# Mutational analysis of a nanobody designed against A-type ATP synthase subunit F

The target was subunit F of the A-type ATP synthase from *Methanococcus maripaludis*.

Target sequence: MRIGVVGDPDVVVGFRLAGLTDVYEVKSPEQAAKAIEELNNNSEIGLIITTERIGEQIRDSISGVKKIVVEVPDKNGPIVRENDPVKVLVRNAVGVDIK

Starting nanobody, numbered sequentially along the chain: QVQLVESGGGPVEAGGSLRLSCAASGRVLSKIIMAWFRQAPGKEREFLSVLIEAINYTSIADSVKGRFTMSRDPAKITVYLQMNGLKPEDTAVYYCAAVRYIPLSEMYLPSMYDDWGQGTQVTVSS

Structure prediction before any mutation:
Amino acid sequence: MRIGVVGDPDVVVGFRLAGLTDVYEVKSPEQAAKAIEELNNNSEIGLIITTERIGEQIRDSISGVKKIVVEVPDKNGPIVRENDPVKVLVRNAVGVDIK
Amino acid sequence: QVQLVESGGGPVEAGGSLRLSCAASGRVLSKIIMAWFRQAPGKEREFLSVLIEAINYTSIADSVKGRFTMSRDPAKITVYLQMNGLKPEDTAVYYCAAVRYIPLSEMYLPSMYDDWGQGTQVTVSS
């Protein structure tokens, strides 16, 4: 199983540094919706990680996804800030990702 | 649609243990987020634990940390809540819930979950 990530430029840096490789950098809600759709249609992707800010922007696209989507907090900084629940989730995702 | 059925509740003496089960059926795949909640008489539903099995992620509420543990049987689409050191204040109806997508900061809110079981009663006597 592979893990897919959709995030803005500041957020994706942290995911890449943590070791995730299927990372989509997006700069608009339209790009985010397209990235979500592409990940949803990719049979190797088993789980999608995005941010709560993106989830709010593209709620209709997220609700149509048939895969698990987890939205991590990002409203006041990059994903690598040391919030324990988010840090644990990202470490676990890296641990199951088939690079 | 996901159908959820809780079991394993009942009367127990203070200090005792129970293991609750939630069997999931329907379109239940390893691609689902499952959680435990409880509701004591006259109170709102309280978040206890969540499991995202696909990435081995669990979180547990501080109020029960160290006493309750959430787990899954990999051979079945079944999650468990192991409850140790039970106290009278643990008396409640225990619910299993499921959802496919969730904002992590809101995983404690019952309104974020799409599917619910009927609940199983746990009664802890002094």
């Amino acid at each position: 199983m592979r893990i897919g990530v959709v995030g803005d430029p500041d957020v994706v840096v942290g995911f890449r540094l943590a070791g995730l490789t299927d990372v989509y950098e997006v700069k608009s809600p339209e790009q985010a919706a397209k990235a979500i759709e592409e990940l949803n249609n990719n049979s190797e992707i088993g789980l999608i990680i995005t941010t709560e800010r993106i989830g709010e922007q593209i709620r209709d696209s997220i609700s149509g996804v048939k895969k698990i989507v987890v939205e991590v907090p990002d409203k006041n900084g990059p994903i690598v800030r040391e919030n324990d629940p988010v840090k644990v989730l990202v470490r676990n995702a890296v641990g199951v990702d088939i690079k | 649609q996901v159908q959820l059925v809780e079991s394993g509740g009942g009367p127990v003496e203070a200090g005792g243990s129970l293991r609750l089960s939630c069997a999931a059926s329907g379109r239940v795949l390893s691609k689902i987020i499952m959680a435990w909640f409880r509701q004591a008489p006259g109170k709102e539903r309280e978040f206890l634990s969540v499991l995202i099995e696909a990435i081995n992620y669990t979180s547990i509420a501080d109020s029960v940390k160290g006493r309750f543990t959430m787990s899954r049987d990999p051979a079945k689409i079944t999650v468990y809540l192991q409850m140790n050191g039970l106290k009278p204040e643990d008396t409640a109806v225990y619910y299993c819930a499921a959802v496919r997508y969730i904002p992590l900061s809101e995983m404690y809110l019952p309104s974020m979950y799409d599917d619910w079981g009927q609940g199983t009663q746990v009664t802890v006597s002094s």

All structures and effects on binding were computed, and none was measured.

## 1. R100V

The binder with R100V, in CDR3, was predicted to be a weaker hit than the parent sequence. Arg100 had hydrogen-bonded to the backbone of target Val65 and packed against Lys66 and Lys67. Valine kept only the main-chain pairing with target Val69, presumably being too short and apolar to engage that loop. The mutation was discarded.

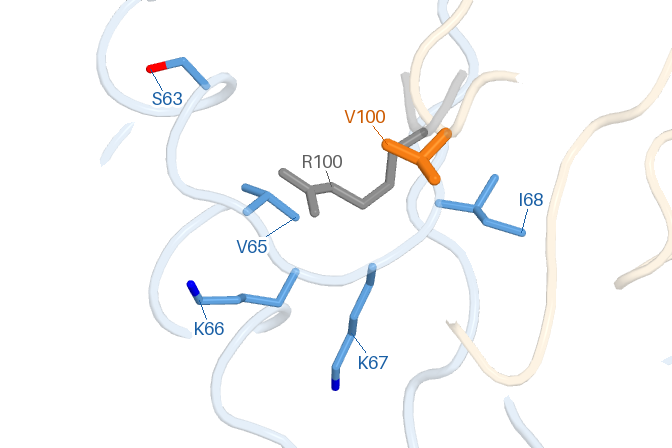
R100V near target Val65, Lys66 and Lys67, with the old side chain in gray, the new one in orange and target residues in blue. The close-ups each come from a single predicted structure, whose polar contacts are dashed; the text follows the consensus of the predictions, so the two can differ.

## 2. S30F

With S30F in place, the target was predicted to be engaged about as well as by the parent sequence. Neither serine nor phenylalanine made a lasting contact from this CDR1 position, so the added ring probably had nothing to bury against. The parent sequence was retained.

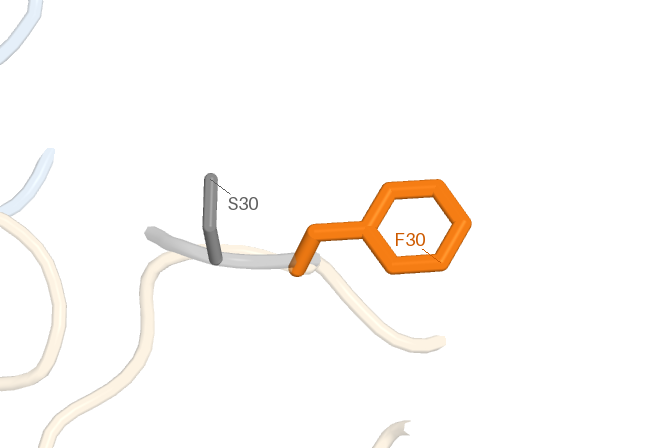
S30F, with no target residue close enough to be drawn.

## 3. P103R

According to the model, P103R probably raised affinity for the target. In CDR3, Pro103 had rested against target Glu52 and Glu71. Arginine stayed against Glu52 and formed salt bridges with Glu56 and Glu71, a charge complementarity that apparently outweighed the proximity of target Arg59. This design became the parent sequence.

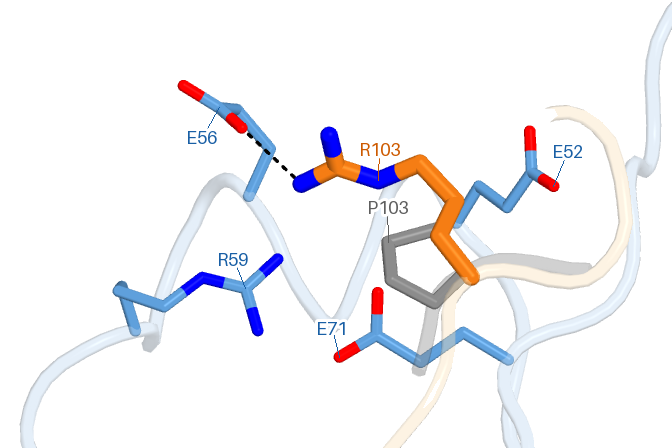
P103R among target Glu52, Glu56, Arg59 and Glu71.

## 4. I55Y

With I55Y, the binder was predicted to grip the target far less well. Ile55 of CDR2 had packed against target Leu89, Asn92 and Ala93. Tyrosine reached further, to Ile3, Leu47 and the backbone of Arg2, but backbone hydrogen bonds from binder Asn56 to target Asn92 and from binder Leu104 to target Glu52 disappeared. The large ring may have shifted the binder, and the mutation was dropped.

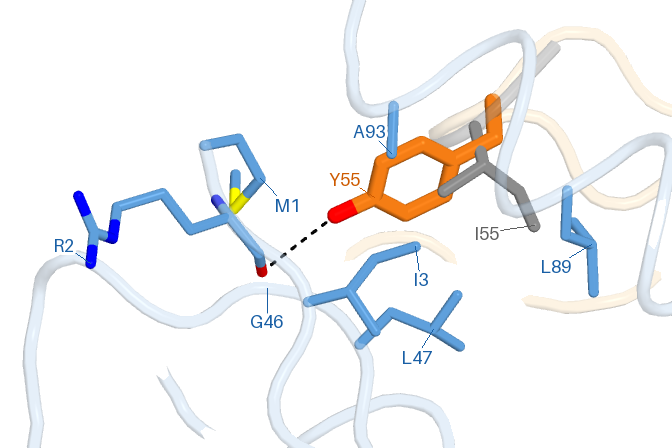
I55Y beside target Arg2, Ile3, Leu47, Leu89 and Ala93.

## 5. L29Y+R103Y+L104K

The design carrying L29Y+R103Y+L104K was a much weaker predicted hit and could not be placed reliably on the target. Binder Leu29 had touched target Lys66, Arg103 had supplied the salt bridges, and Leu104 had lain against target Val72, Pro85, Val86 and Leu89. Removing one charge and forcing another into an apolar patch were both plausible causes, but could not be separated. None of these mutations was kept.

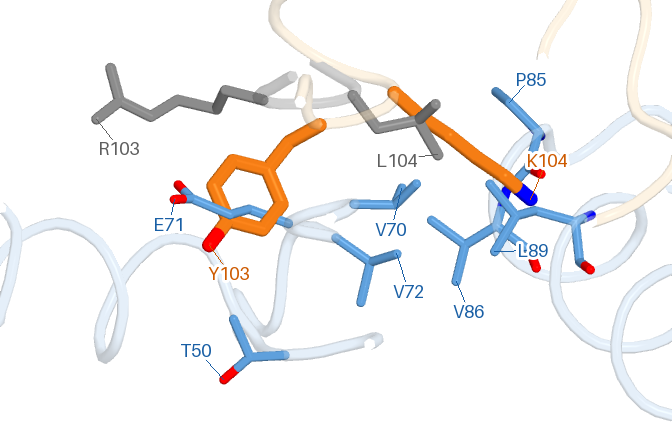
R103Y+L104K overlaid on the parent pose, near target Glu71, Val72, Pro85 and Leu89.

## 6. N56T+Y57D+R103N

With N56T+Y57D+R103N in place, predicted engagement was far poorer, and no dependable binding mode emerged. In the parent, the backbone of Asn56 had bonded to target Asn92, and Tyr57 had covered target Val88 and Leu89. Aspartate would suit that apolar surface poorly, and asparagine at binder position 103 could form no salt bridge, although neither was tested alone. The design was set aside.

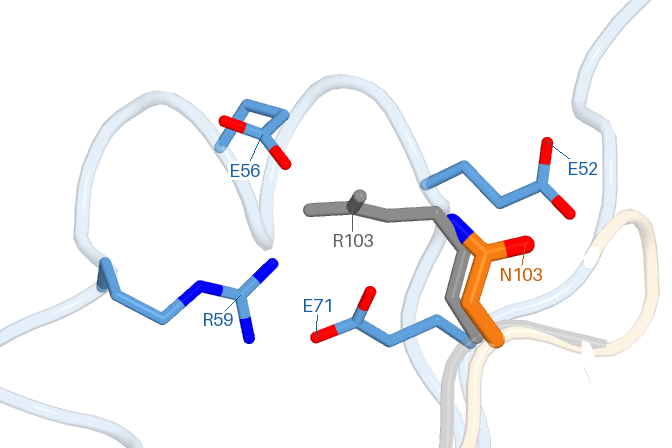
R103N near target Glu52, Glu56, Arg59 and Glu71.

## 7. Y101K

The model indicated that Y101K, in CDR3, probably increased affinity. Tyr101 had packed against target Arg59, Ile62, Ser63 and Val69 and hydrogen-bonded to Ser63. Lysine packed against Ile62, Val65 and Val69 while bonding to the backbone of Ile62, Ser63 and Val65. A target helix ends here, and its exposed carbonyls likely suited an ammonium group on a flexible stem. Y101K joined P103R in the parent sequence.

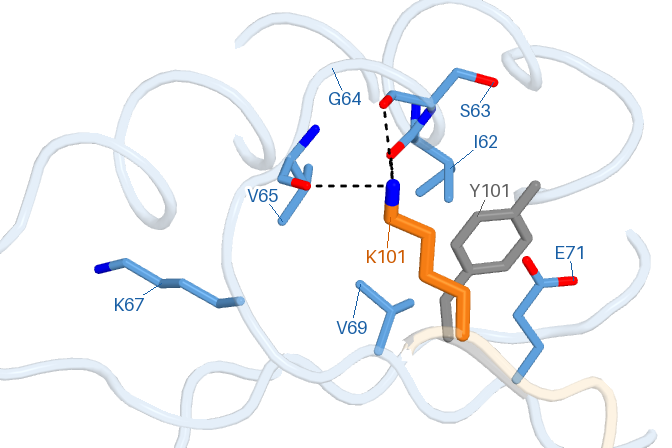
Y101K beside target Ile62, Ser63, Val65 and Val69.

## 8. I33Y+I102W+M107L

With I33Y+I102W+M107L, the computed grip on the target was much worse, and the complex had no well-defined arrangement. Binder Ile33 had packed on target Ile68, and Ile102 on Val70 while pairing its backbone with Val69 and Glu71. Binder Met107 had made no stable contact. Aromatic bulk may have crowded the target strand, though no single mutation could be blamed. The parent sequence stood.

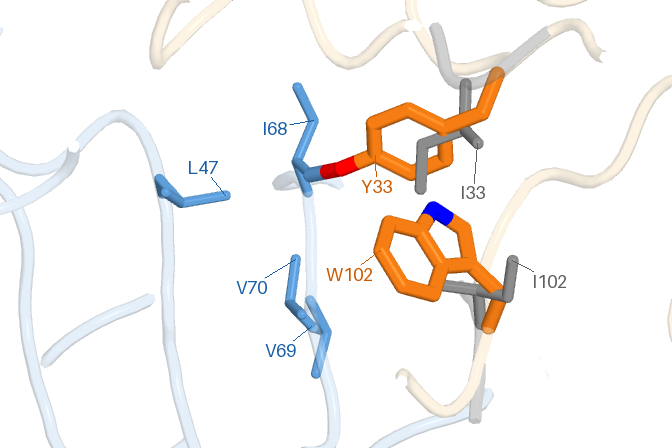
I33Y+I102W near target Leu47, Ile68, Val69 and Val70.

## 9. I52T+I55L+R100A

The binder with I52T+I55L+R100A was predicted to be a hit comparable to the parent sequence. Thr52 gave up the isoleucine's contact with target Val70, and Ala100 lost the arginine's bond to the Val65 backbone. Leu55, however, kept target Leu89 and added Leu47, Val70 and Ala93. Gains and losses may have cancelled, and the mutations were not carried forward.

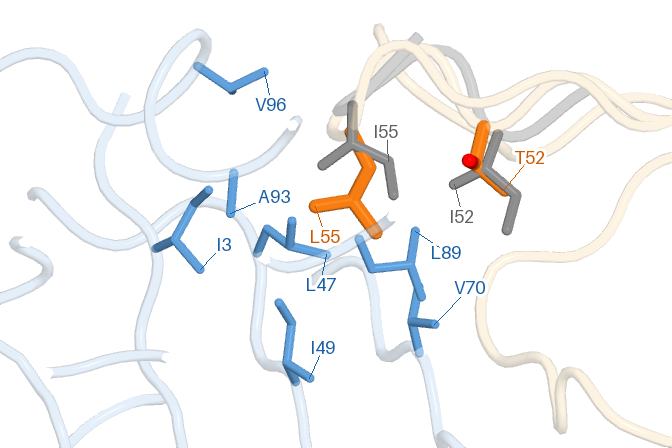
I52T+I55L near target Leu47, Val70, Leu89 and Ala93.

## 10. R103K

With R103K in place, modelled engagement of the target was essentially unchanged. In this parent, Arg103 lay against target Glu52 and Glu71, close to Arg59, and its earlier salt bridges were no longer seen. Lysine made the same contacts, suggesting that either long cation suited this acidic patch. Arginine was retained.

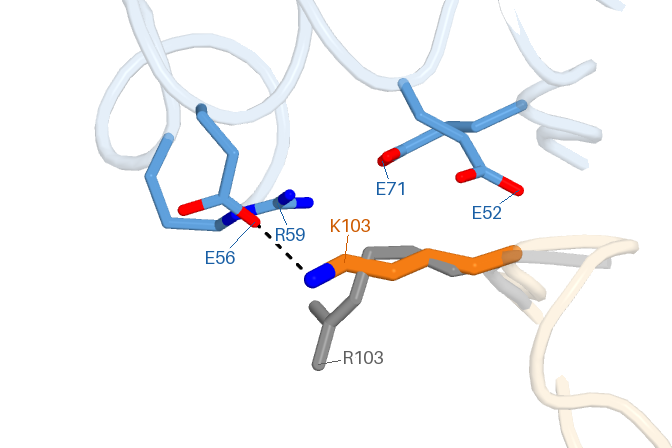
R103K among target Glu52, Glu56, Arg59 and Glu71.

## 11. I102V

In the model, I102V probably left affinity unaltered. Like isoleucine, valine packed on target Val70 and paired its backbone with Val69 and Glu71. Both residues are β-branched and favor an extended chain, which may explain their equivalence. The parent kept isoleucine.

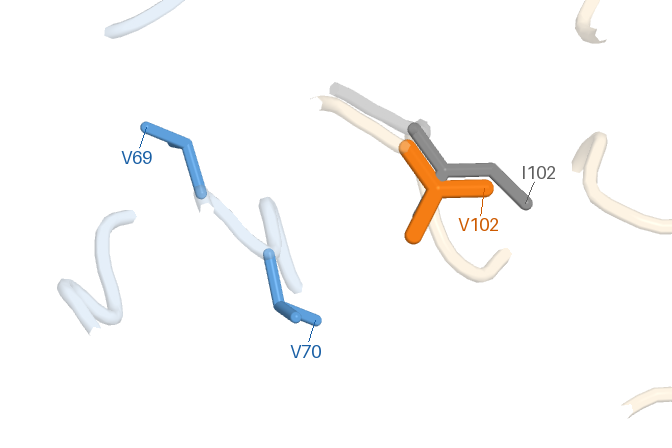
I102V against target Val69 and Val70.

## 12. I55D

With I55D, the binder was expected to hold the target less well. Aspartate preserved the isoleucine's contact with target Leu89 and its backbone bond to Asn92, touched Leu47, and bonded to the backbone of Ala93. The cost of burying a carboxylate among apolar residues probably exceeded those gains. Binder Lys101 also lost its bonds to target Ile62 and Ser63. The mutation was rejected.

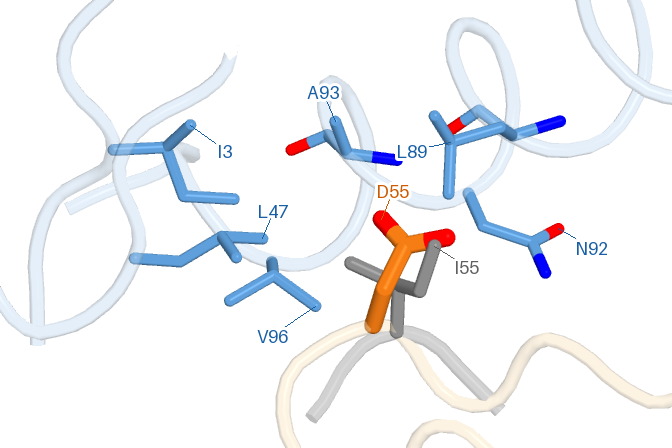
I55D among target Leu47, Leu89, Asn92 and Ala93.

## 13. A54L+R103H+L104R

The design with A54L+R103H+L104R was predicted to be a far weaker hit, with no credible docked position. Binder Ala54 had only grazed target Met1, Leu47 and Val96. Histidine would largely remove the charge facing target Glu52 and Glu71, while arginine replaced a leucine that had packed on target Val70 and Pro85. The individual effects were unresolved, and the design was discarded.

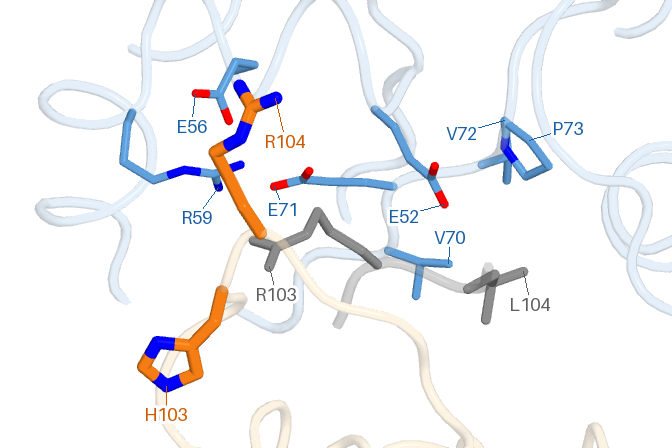
R103H+L104R overlaid on the parent pose, near target Glu52, Val70, Glu71 and Val72.

## 14. A54Q

With A54Q in place, the target was predicted to be engaged much as before. Glutamine turned the glancing contacts of this CDR2 alanine into packing against target Met1, Leu47 and Ile68, while binder Lys101 lost its bonds to target Ile62 and Ser63. There seemed to be room for a longer side chain but no net benefit, and alanine remained.

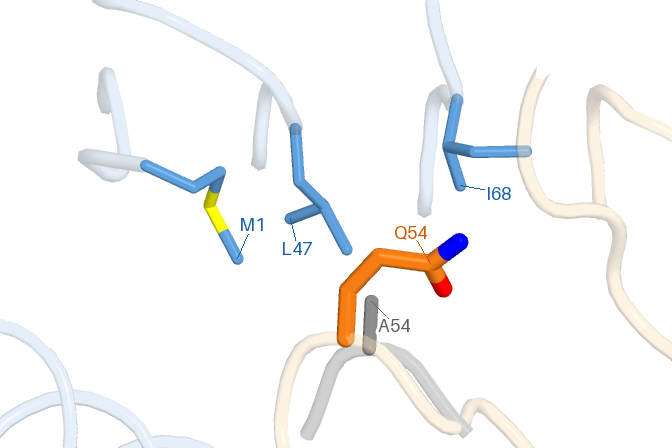
A54Q beside target Met1, Leu47 and Ile68.

## 15. K31N+N56G+R100Q

According to the model, K31N+N56G+R100Q probably strengthened binding. In CDR1, Lys31 had touched target Met1, whereas asparagine bonded to the Gly46 backbone and packed on Ile68. Gln100 exchanged the arginine's bond to the target Val65 backbone for one to the Lys67 backbone, packed on Lys67 and Ile68, and stayed paired with Val69. Gly56, like the asparagine before it, hardly met the target. Neutral amides may have suited this lysine-bearing region better than cations, but no mutation could be credited alone. All three entered the parent sequence.

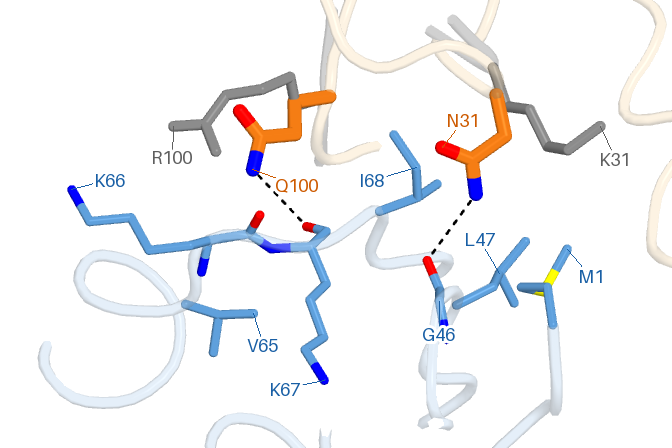
K31N+R100Q near target Gly46, Val65, Lys67 and Ile68.

## 16. G56L+L104E+Y108H

With G56L+L104E+Y108H, the predicted grip was far weaker and the binder's placement uncertain. Gly56 had made little contact, but Leu104 had packed on target Val70 and Pro85, and Tyr108 had both packed against and hydrogen-bonded to target Arg81. A glutamate at an apolar site flanked by target Glu52 and Glu71 was a likely liability, though it was not isolated. The parent sequence was unchanged.

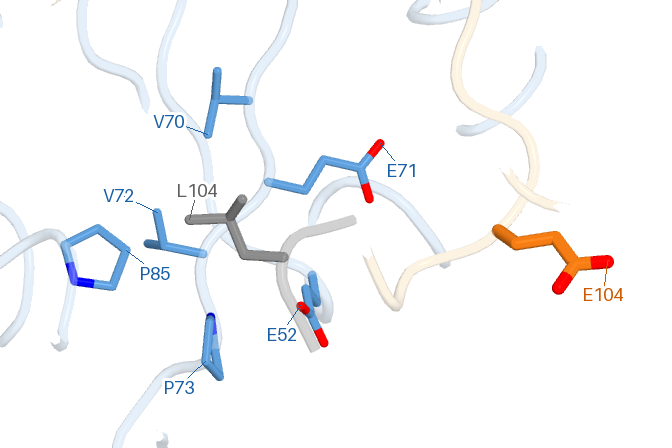
L104E overlaid on the parent pose, near target Glu52, Val70, Glu71 and Pro85.

## 17. R103Q

The binder with R103Q was a much weaker predicted hit, for which the model found no trustworthy complex. Glutamine removed the positive charge that had lain against target Glu52 and Glu71. Since lysine had been tolerated, charge probably mattered, although the starting design had docked with a neutral proline, perhaps helped by its rigidity. Arginine was kept.

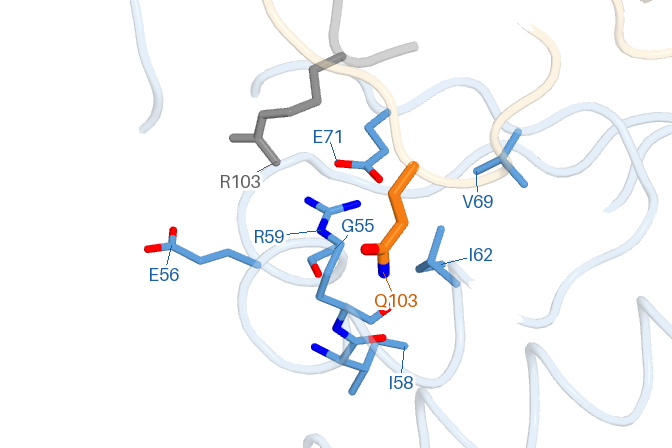
R103Q overlaid on the parent pose, near target Glu56, Arg59 and Glu71.

## 18. I102S

With I102S in place, computed engagement was far worse, and no reliable pose was obtained. Serine could in principle pair its backbone with target Val69 and Glu71, but lacks the branched hydrocarbon with which isoleucine and valine had covered Val70. That packing may have held the paired strands together. The mutation was dropped.

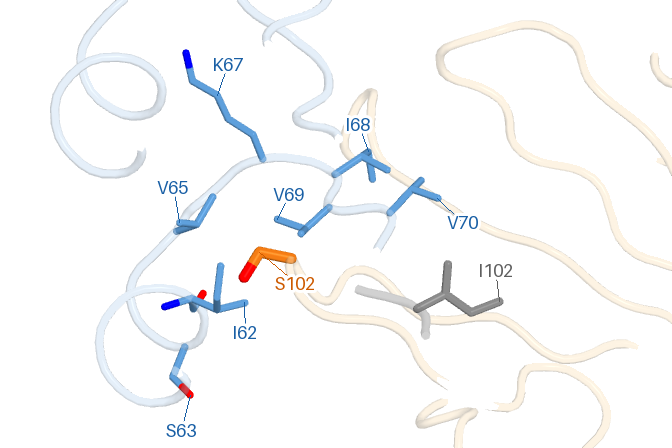
I102S overlaid on the parent pose, near target Ile68, Val69 and Val70.

## 19. S105P

The model suggested that S105P greatly lowered affinity, leaving the binding mode undefined. Ser105 of CDR3 had bonded to target Glu52 through both backbone and side chain, and had touched Pro78. Proline has neither an amide hydrogen nor a hydroxyl, so it probably could not hold that carboxylate. Serine was retained.

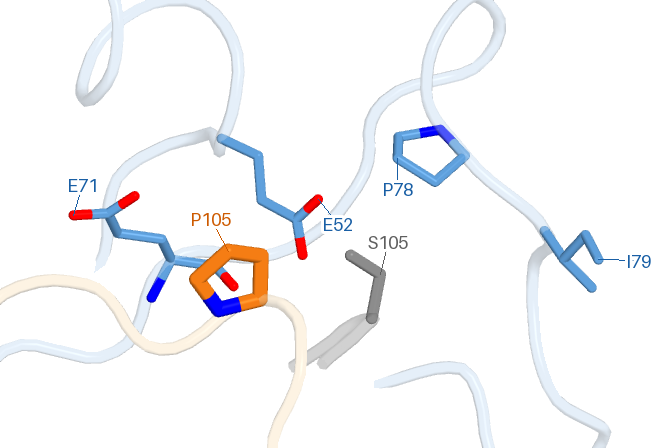
S105P overlaid on the parent pose, near target Glu52, Glu71 and Pro78.

## The resulting design and the target's preferences

The best design overall was design 15, which carried K31N+N56G+R100Q+Y101K+P103R. It was predicted to bind far better than the starting nanobody, and its interface was modelled with confidence.

Final sequence: QVQLVESGGGPVEAGGSLRLSCAASGRVLSNIIMAWFRQAPGKEREFLSVLIEAIGYTSIADSVKGRFTMSRDPAKITVYLQMNGLKPEDTAVYYCAAVQKIRLSEMYLPSMYDDWGQGTQVTVSS

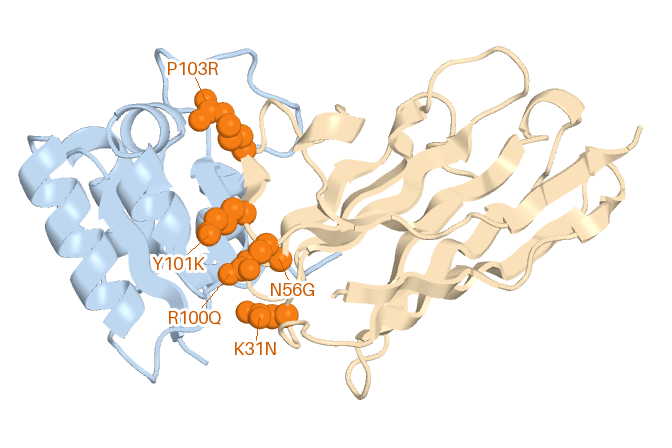
The final complex, with the target in pale blue, the binder in pale orange and the side chains that differ from the start as orange spheres.

The predictions favored an interface built on CDR3, with its backbone paired to the target strand from Val69 to Glu71. Along this loop they favored lysine at 101 for the target's helix end, isoleucine or valine at 102 over target Val70, and arginine or lysine at 103 for the acidic patch. Serine at 105 served as a hydrogen-bond donor to target Glu52. Leucine at 104 also appeared worth preserving, although its charged replacements were only examined alongside other mutations.

Around this core, the predictions favored a medium-sized aliphatic residue at binder position 55, against target Leu47 and Leu89, and the combination of Asn31, Gly56 and Gln100, whose amides reached the target backbone near Ile68. Larger side chains at binder positions 30 and 54 brought no predicted gain. The predictions argued against tyrosine or aspartate at 55, valine at 100, serine at 102, glutamine at 103 and proline at 105.